# Shaping a nanobody against an Rrf2 family regulator

The starting design is a 121-residue nanobody with no reliably predicted way of sitting on its target, an Rrf2 family transcriptional regulator from Chloroflexota. Every structure and outcome here is computed, and none is confirmed by experiment.

Target sequence: MLMEITRQADYAVRAMVHLGSVPPDTRVSSAAISRAQRVPLPFLTKVIAQLVHAGLVTTSRGMGGGVALTRSPEEISLLDILEAVEGPITLNRCLMRGITCELQNTCAVHDVWAEIQKHIVEELKQVSLAYLVEAQAAKSAGKPFQLPAALMRM

Starting nanobody: QVQLQESGGGLVQAGGSLRLSCTYSGQTDSIYGLGWFRQAPGKERETVATIFTVTGYIQYADAVKGRFTISRDNAKDTVYLEMNSLKPEDTAVYYCASAVLTKYSLSWDNWGQGTQVTVSS

In silico complex, binder last:
């Protein structure tokens, strides 16, 4: 498959996972996110603005300020993050809102694209930020994920 | 399959305190979250407090922050809810629950039978 997520989407996911990896209600400076996730600060500033517009994060200035999640990582999906920076997922122009294809009623490929897109959207919607954070923590600790409770509960 | 059993509910006056306990057993290796939820008559079940088991992070509903404390004792396979400064609006059936991983998500699939907490004015 030659499809590739954009740099904006990659950076948005990194930023969100970082924010989910700090204690709840913690604010993190953009500079700290930039250093931790190796995202150029000017690019990160744009991505954070998109995440604010989508209602996924808030920002505040001053001492004790920074970026924070608006809700629990359980309530945020990978789809939410991708759509915040890319808009609605679309595999082909004929599926874009406001586009009419002359061949739409007879084009078999249109129907195939629509079905594949639906599955992609459904899969991305199932991936929670909470899962990504917990999985990353387990991998960073060298622990197998989905293992016995004793290994997972310190 | 995780089995959960709550205890410690009862009647208490406003301003009082109560400690709920929940023991869990069975396939405890599959637990990725532990939590307390509550349901008042005529209302939907709502989250009170949760612990994610890999990170250890604790989250509270805004309505209970500063008054309730969730904790766990891994040696006893028990999760607790310390409830202080209780208010009549805290009156509800309190449920203990555990979360499992389902394809890239956490799902609260296992529930206790609940314990009644009643706060009188």
């Amino acid at each position: 498959m030659l499809m590739e997520i954009t740099r904006q989407a990659d950076y948005a996911v990194r930023a969100m996972v970082h924010l989910g990896s700090v204690p709840p209600d913690t604010r993190v400076s953009s500079a700290a996110i930039s250093r931790a996730q190796r995202v150029p600060l000017p690019f990160l500033t744009k991505v954070i603005a998109q995440l604010v517009h989508a209602g996924l994060v808030t920002t505040s200035r001053g001492m004790g300020g920074g970026v924070a999640l608006t809700r629990s990582p359980e309530e945020i999906s990978l789809l939410d993050i991708l759509e915040a920076v890319e808009g609605p997922i679309t595999l082909n122009r004929c599926l874009m809102r406001g586009i009419t294809c002359e061949l739409q009623n007879t084009c078999a490929v249109h129907d195939v694209w629509a079905e594949i897109q639906k599955h992609i959207v459904e899969e991305l919607k199932q991936v929670s930020l909470a899962y990504l954070v917990e999985a990353q923590a387990a991998k960073s600790a060298g622990k197998p994920f989905q293992l016995p409770a004793a290994l997972m509960r310190m | 399959q995780v089995q959960l059993q709550e205890s410690g509910g009862g009647l208490v006056q406003a301003g009082g305190s109560l400690r709920l306990s929940c023991t869990y057993s069975g396939q405890t290796d599959s637990i990725y979250g532990l939590g307390w939820f509550r349901q008042a008559p005529g209302k939907e079940r709502e989250t009170v407090a949760t612990i994610f088991t890999v990170t250890g992070y604790i989250q509270y509903a805004d309505a209970v922050k500063g008054r309730f404390t969730i904790s766990r004792d891994n040696a006893k396979d028990t999760v607790y809810l310390e409830m202080n400064s209780l208010k009549p609006e805290d009156t509800a059936v309190y449920y203990c629950a555990s979360a499992v991983l389902t394809k890239y998500s956490l799902s609260w699939d296992n529930w206790g039978q609940g314990t009644q907490v009643t706060v009188s004015s």

Numbering runs sequentially along each chain and follows no antibody scheme. All swaps are in the binder, whose binding loops are CDR1, CDR2 and CDR3. Each mutant is built from, and compared with, the best design so far, called the baseline.

## The CDR2 and CDR3 face

For Phe52Leu/Tyr57Glu, the predicted binding verdict is unfavorable. CDR2 gives up two aromatic rings and acquires a negative charge. Neither design can be placed with confidence, so contacts cannot explain the decline, and the starting design remains the baseline.

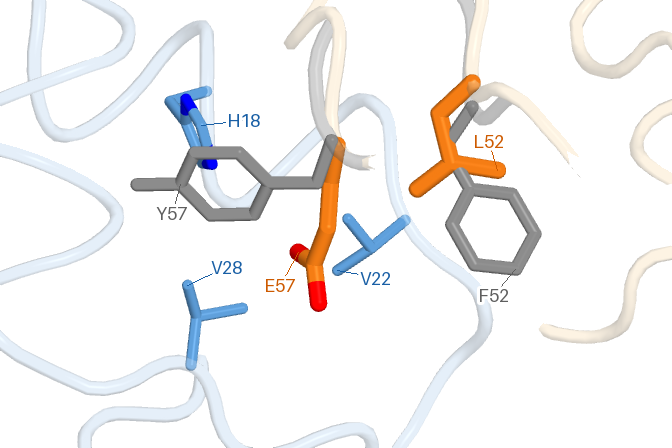
Phe52Leu/Tyr57Glu, with the old binder laid onto the new pose, shows old side chains in gray, new ones in orange and target His18, Val22 and Val28 in blue. These views use one predicted model apiece and draw its polar contacts as dashes; the text counts only contacts that most of the models share.

Should Phe52Trp/Leu101Val be adopted, the target is expected to be held more tightly. A defined complex emerges, in which binder Trp52 lies against target Glu74, Ala130, Tyr131 and Glu134 and hydrogen-bonds to Glu74. In CDR3, Val101 meets target Tyr131 and Phe145. Tryptophan offers a broader ring than phenylalanine and an NH donor, while valine is more compact than leucine. Either swap could be responsible, and both are carried forward.

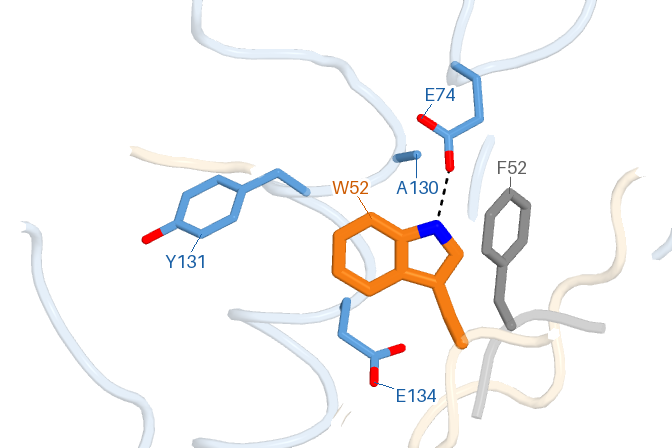
Phe52Trp is shown with target Glu74, Ala130, Tyr131 and Glu134.

Thr53Gly/Tyr104Phe is flagged for a large predicted loss of affinity. In the baseline, binder Thr53 only grazes target Glu134 and Lys143, while binder Tyr104 rests on target Glu123, Gln126, Val127 and Tyr131. The mutant has no dependable placement and is discarded. Glycine may loosen CDR2, or the tyrosine hydroxyl may matter among polar neighbors.

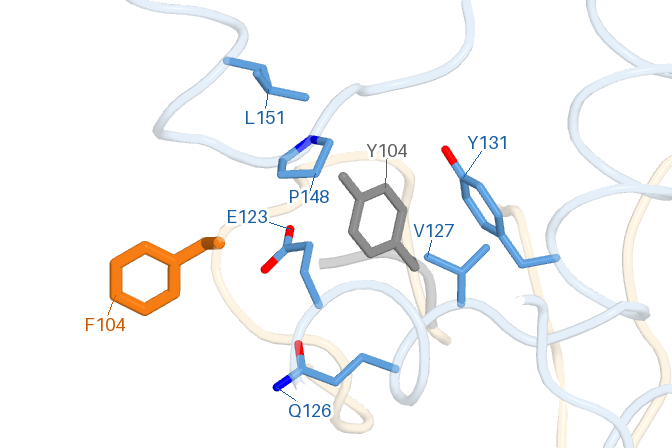
Tyr104Phe is laid onto the earlier pose beside target Glu123, Gln126, Val127 and Tyr131.

## The middle of CDR3 and its CDR2 partners

Against the target, the Tyr104Trp form is predicted to perform better than the baseline. Binder Trp104 keeps tyrosine's contacts with target Val127 and Tyr131, but trades the polar Glu123 and Gln126 for the nonpolar Pro148 and Leu151. Its backbone hydrogen-bonds to that of target Ser128, and Tyr32 in CDR1 gains a bond to the backbone of target Gln146. The larger ring probably reaches a more hydrophobic patch. This swap earns the credit alone and joins the baseline.

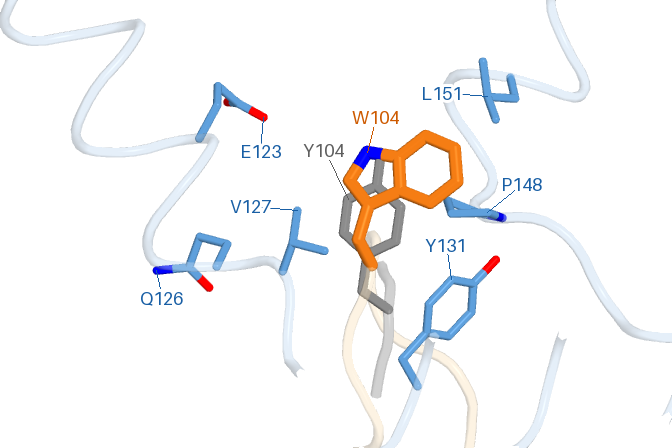
Tyr104Trp is shown among target Glu123, Gln126, Val127, Tyr131, Pro148 and Leu151.

For Thr102Ser, the computed binding verdict is neutral. Neither side chain makes lasting contact with the target from this CDR3 position, so removing a methyl group presumably costs little. Threonine stays.

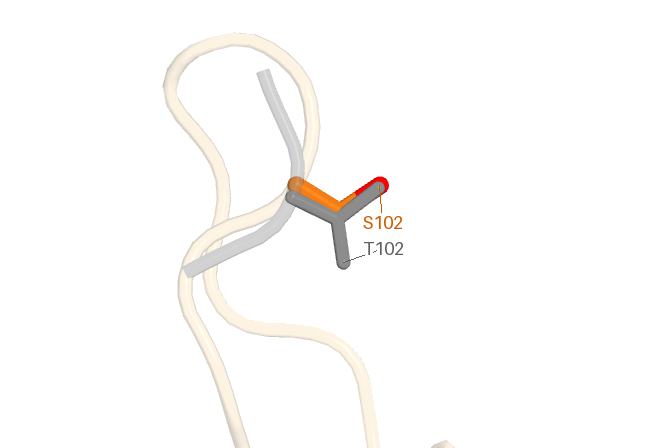
Thr102Ser is shown with no target residue near enough to draw.

Should Ile58Phe/Lys103Arg be adopted, the predicted hold on the target is about equally tight. Binder position 58 only brushes target Pro24 with either side chain. Binder Lys103 skims target Tyr131 and Pro148, whereas arginine forms a salt bridge with target Glu123 and a hydrogen bond to Gln126. Such polar links may only repay the cost of displacing water. Neither swap is kept.

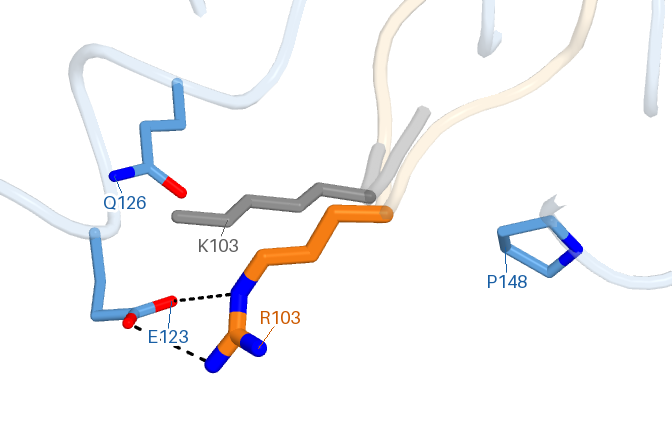
Lys103Arg is shown with target Glu123, Gln126 and Pro148.

Trp52Leu/Trp104Tyr is flagged for a predicted loss of affinity. Binder Leu52 keeps contact with target Glu134 but loses Glu74. Binder Tyr104 retains the backbone bond to target Ser128 but no longer covers Pro148. Elsewhere, binder Tyr57 loses its bond to target Ser21, and binder Leu106 loses its packing against target Ala130 and Tyr131. Undoing the earlier gain at 104 could suffice to explain the decline, so the cost of Leu52 is uncertain. Both tryptophans stay.

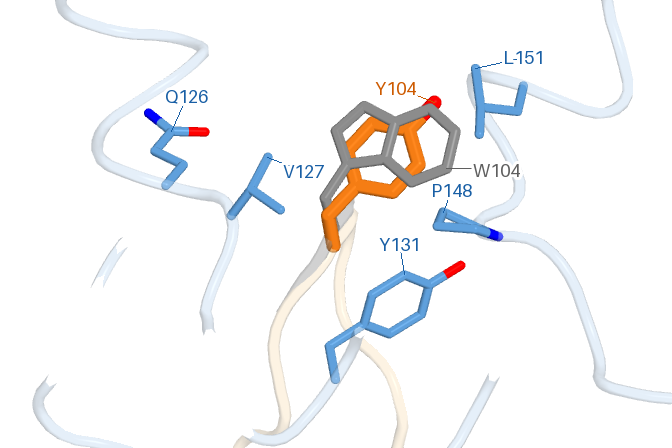
Trp104Tyr is shown with target Val127, Tyr131, Pro148 and Leu151.

Against the target, the Trp52Asn/Ser105Met form is predicted to perform far worse than the baseline. Beforehand, binder Trp52 lies across target Glu74 and Glu134, while binder Ser105 lightly touches target Gln126, Ser128 and Tyr131. The mutant cannot be positioned reliably and is dropped. Losing the broad ring is a plausible cause, although methionine may contribute.

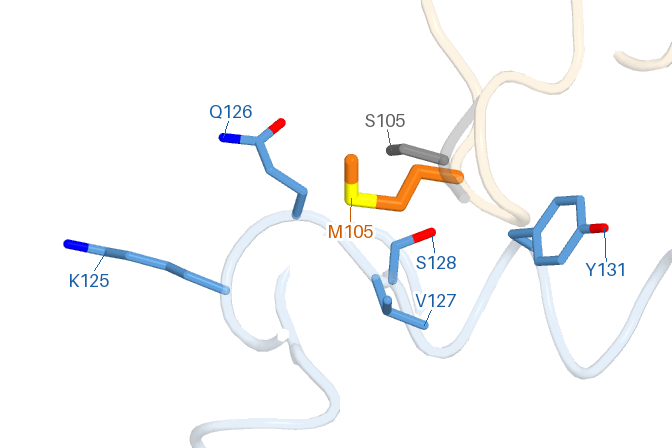
Ser105Met is laid onto the earlier pose near target Gln126, Ser128 and Tyr131.

For Ser105Arg, the predicted binding verdict is neutral. Arginine reaches further than serine, lying against target Gln126 and hydrogen-bonding to its backbone. However, binder Tyr32 and Val101 lose their packing against target Phe145, which may cancel the gain. Serine stays. Since a long side chain fits here, Trp52Asn becomes the stronger suspect in the previous mutant.

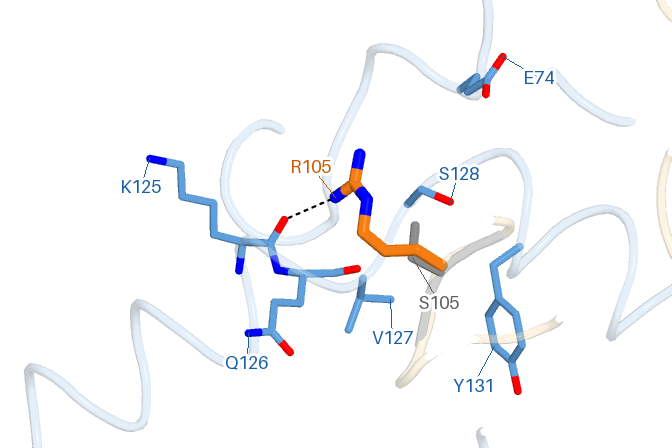
Ser105Arg is shown with target Lys125, Gln126, Ser128 and Tyr131.

## The target loops around Pro23 and Phe145

Should Tyr57Ser/Lys103Arg be adopted, the target is expected to be held more weakly. In CDR2, Tyr57 covers target Ser21, Val22, Pro23 and Pro24 and bonds to the Ser21 backbone, but serine retains only a glancing contact with Pro24. Binder Arg103 forms no salt bridge this time and merely skims target Gln126 and Pro148. Because arginine was tolerated earlier, lost packing at 57 is the likelier cause. The baseline stands.

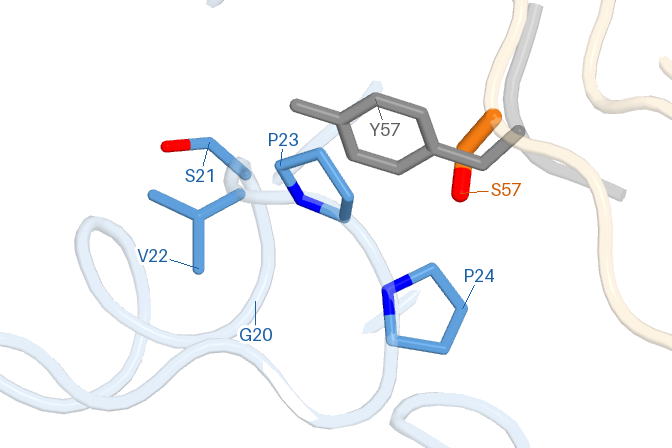
Tyr57Ser is shown beside the target stretch from Gly20 to Pro24.

Tyr32Leu/Trp104Tyr is flagged for a large loss of predicted affinity. In the baseline, binder Tyr32 rests on target Phe145 and Gln146 and bonds to the latter's backbone, while binder Trp104 fills its hydrophobic patch. The mutant has no well-defined complex and is set aside. It differs from the earlier, well-placed Phe52Trp/Leu101Val design only by Leu32, suggesting that this CDR1 tyrosine helps seat the binder.

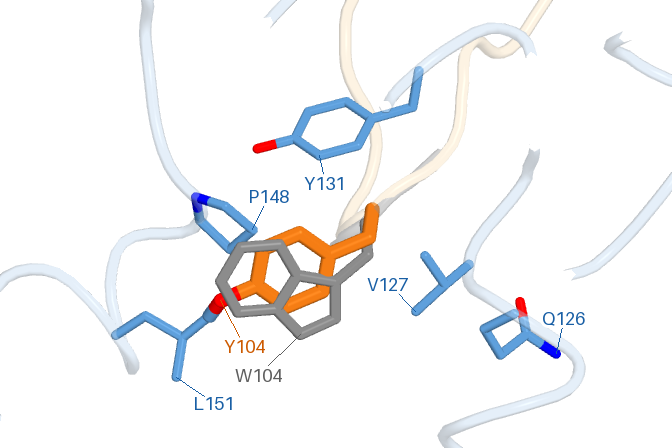
Trp104Tyr is shown beside target Gln126, Val127, Tyr131, Pro148 and Leu151.

Against the target, the Tyr57Leu/Val101Gln form is predicted to perform far better than the baseline. Binder Leu57 gives up tyrosine's hydrogen bond but still covers target Ser21, Val22 and Pro23. Binder Gln101 preserves valine's contacts with target Tyr131 and Phe145 and adds a hydrogen bond to the Gln146 backbone. Meanwhile, binder Tyr32 loses its own bond to that backbone, binder Leu106 leaves target Ala130, and binder Lys103 settles against target Pro148.

Glutamine may suit this site because its methylene groups can lie against aromatic rings while its amide reaches a polar partner. The two swaps are not tested separately, so they share the credit, and both enter the baseline.

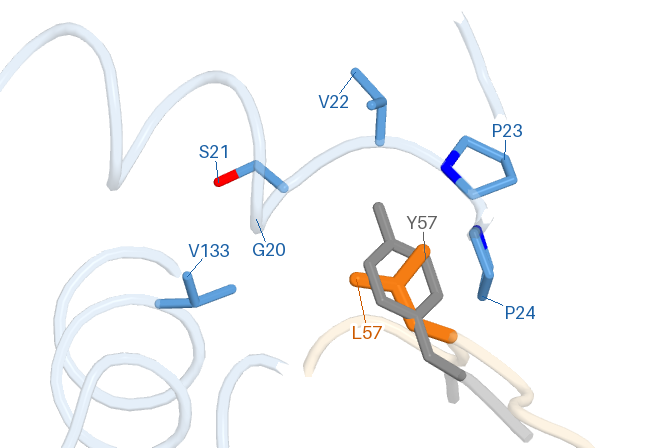
Tyr57Leu is shown with target Ser21, Val22, Pro23, Pro24 and Val133.

## The target helices and adjoining loops

For Leu106Lys/Trp108His, the predicted binding verdict is strongly unfavorable. In the baseline CDR3, Leu106 sits against target Tyr131 and Glu134, and binder Trp108 hydrogen-bonds to target Glu74. The mutant has no trustworthy placement and is rejected. Lysine might seem a natural partner for glutamate, but it may bring charge into a site that needs nonpolar packing. Histidine may also fall short of tryptophan's reach.

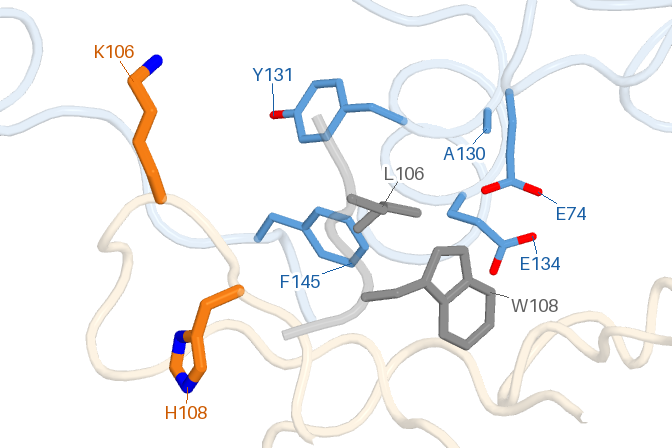
Leu106Lys/Trp108His is laid onto the earlier pose near target Glu74, Tyr131 and Glu134.

Should Lys103Arg/Ser105Thr be adopted, the target is expected to be held about as tightly. Binder Lys103 already forms a salt bridge with target Glu123 in this baseline, and arginine preserves it while losing the packing against target Pro148. Binder Thr105 turns a light touch on target Ser128 into a hydrogen bond. These changes may offset each other, and neither swap is retained.

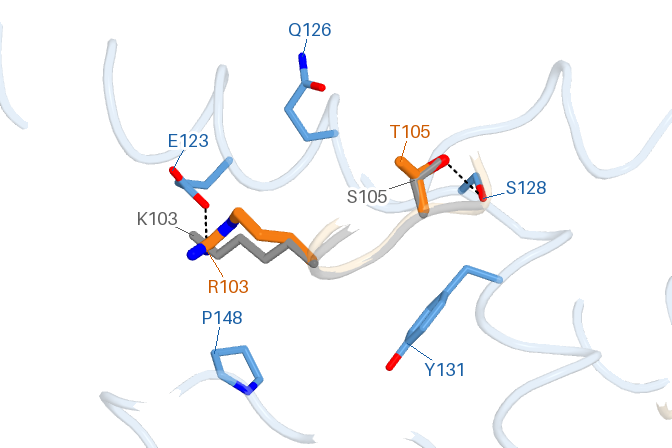
Lys103Arg/Ser105Thr is shown with target Glu123, Ser128 and Pro148.

Thr50Asn is flagged as making little difference to predicted affinity. In CDR2, Thr50 has no persistent target partner, and asparagine only just reaches target Glu74, probably too lightly to matter. The baseline is unchanged.

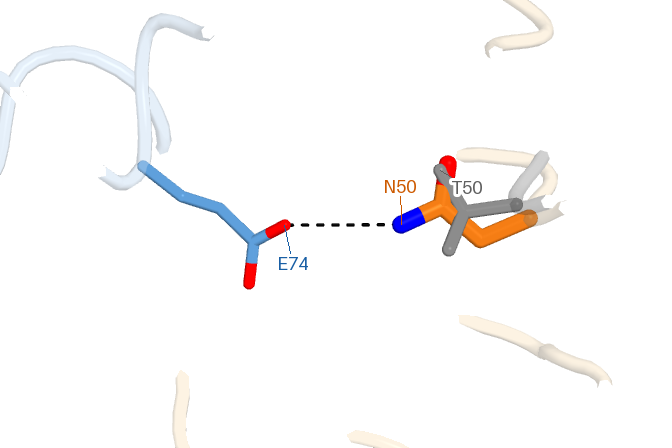
Thr50Asn is shown beside target Glu74.

Against the target, the Leu57Ser/Gln101Leu form is predicted to perform far worse than the baseline. No reliable complex remains, so only the old contacts offer clues. Serine is probably too small to cover target Ser21 to Pro23, and leucine has no side-chain amide to offer the backbone of target Gln146. This fits the earlier decline with Ser57 and the unplaced starting design with Leu101, without isolating either. Both swaps are discarded.

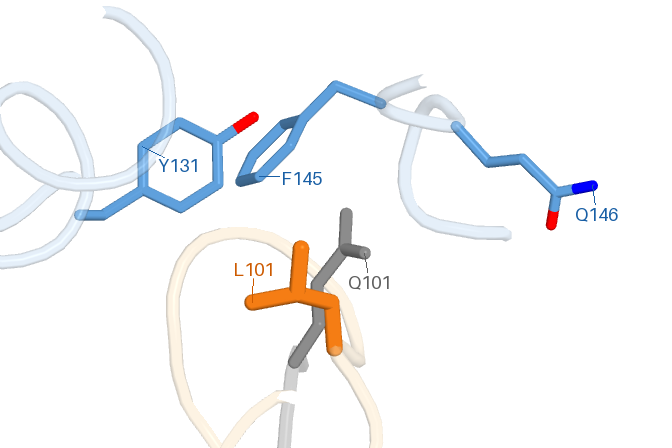
Gln101Leu is shown with target Tyr131, Phe145 and Gln146.

## The whole interface

The best design is Phe52Trp/Tyr57Leu/Leu101Gln/Tyr104Trp. It has a confidently modelled interface and is predicted to bind far better than the starting nanobody.

Final sequence: QVQLQESGGGLVQAGGSLRLSCTYSGQTDSIYGLGWFRQAPGKERETVATIWTVTGLIQYADAVKGRFTISRDNAKDTVYLEMNSLKPEDTAVYYCASAVQTKWSLSWDNWGQGTQVTVSS

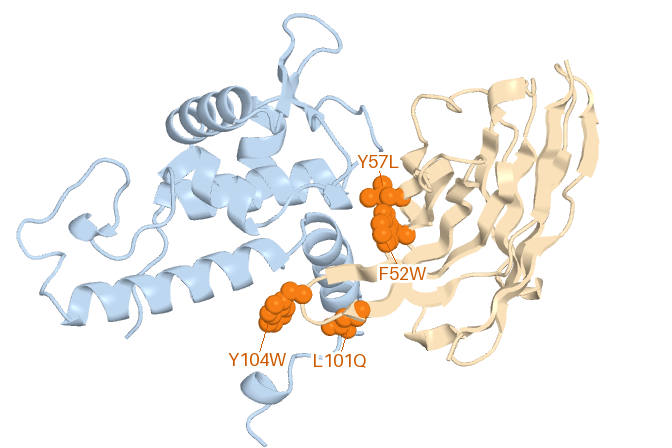
The final complex shows the target in pale blue, the binder in pale orange and the side chains that differ from the start as orange spheres.

The predictions favor a binder with two broad aromatic anchors: Trp52 across target Glu74 and Glu134, and Trp104 against target Val127, Tyr131, Pro148 and Leu151. They also favor pairing a nonpolar Leu57, on target Ser21 to Pro23, with Gln101, which combines packing against target Tyr131 and Phe145 with a bond to the Gln146 backbone.

Binder Tyr32, Leu106 and Trp108 appear worth preserving, and either lysine or arginine at 103 can pair with target Glu123. Further modelled support, untested by swaps, comes from binder Val54 and Thr55 bonding to target Glu134, binder Gln59 bonding to target Ser72, and framework Lys65 pairing with target Asp25.

The swaps tried at binder positions 50, 58 and 102 offer little, as do extra polar contacts from 103 and 105. With the caution that the evidence comes from paired swaps, the predictions argue against small polar side chains at 52 or 57, leucine at 32 or 101, and the combinations Thr53Gly/Tyr104Phe and Leu106Lys/Trp108His.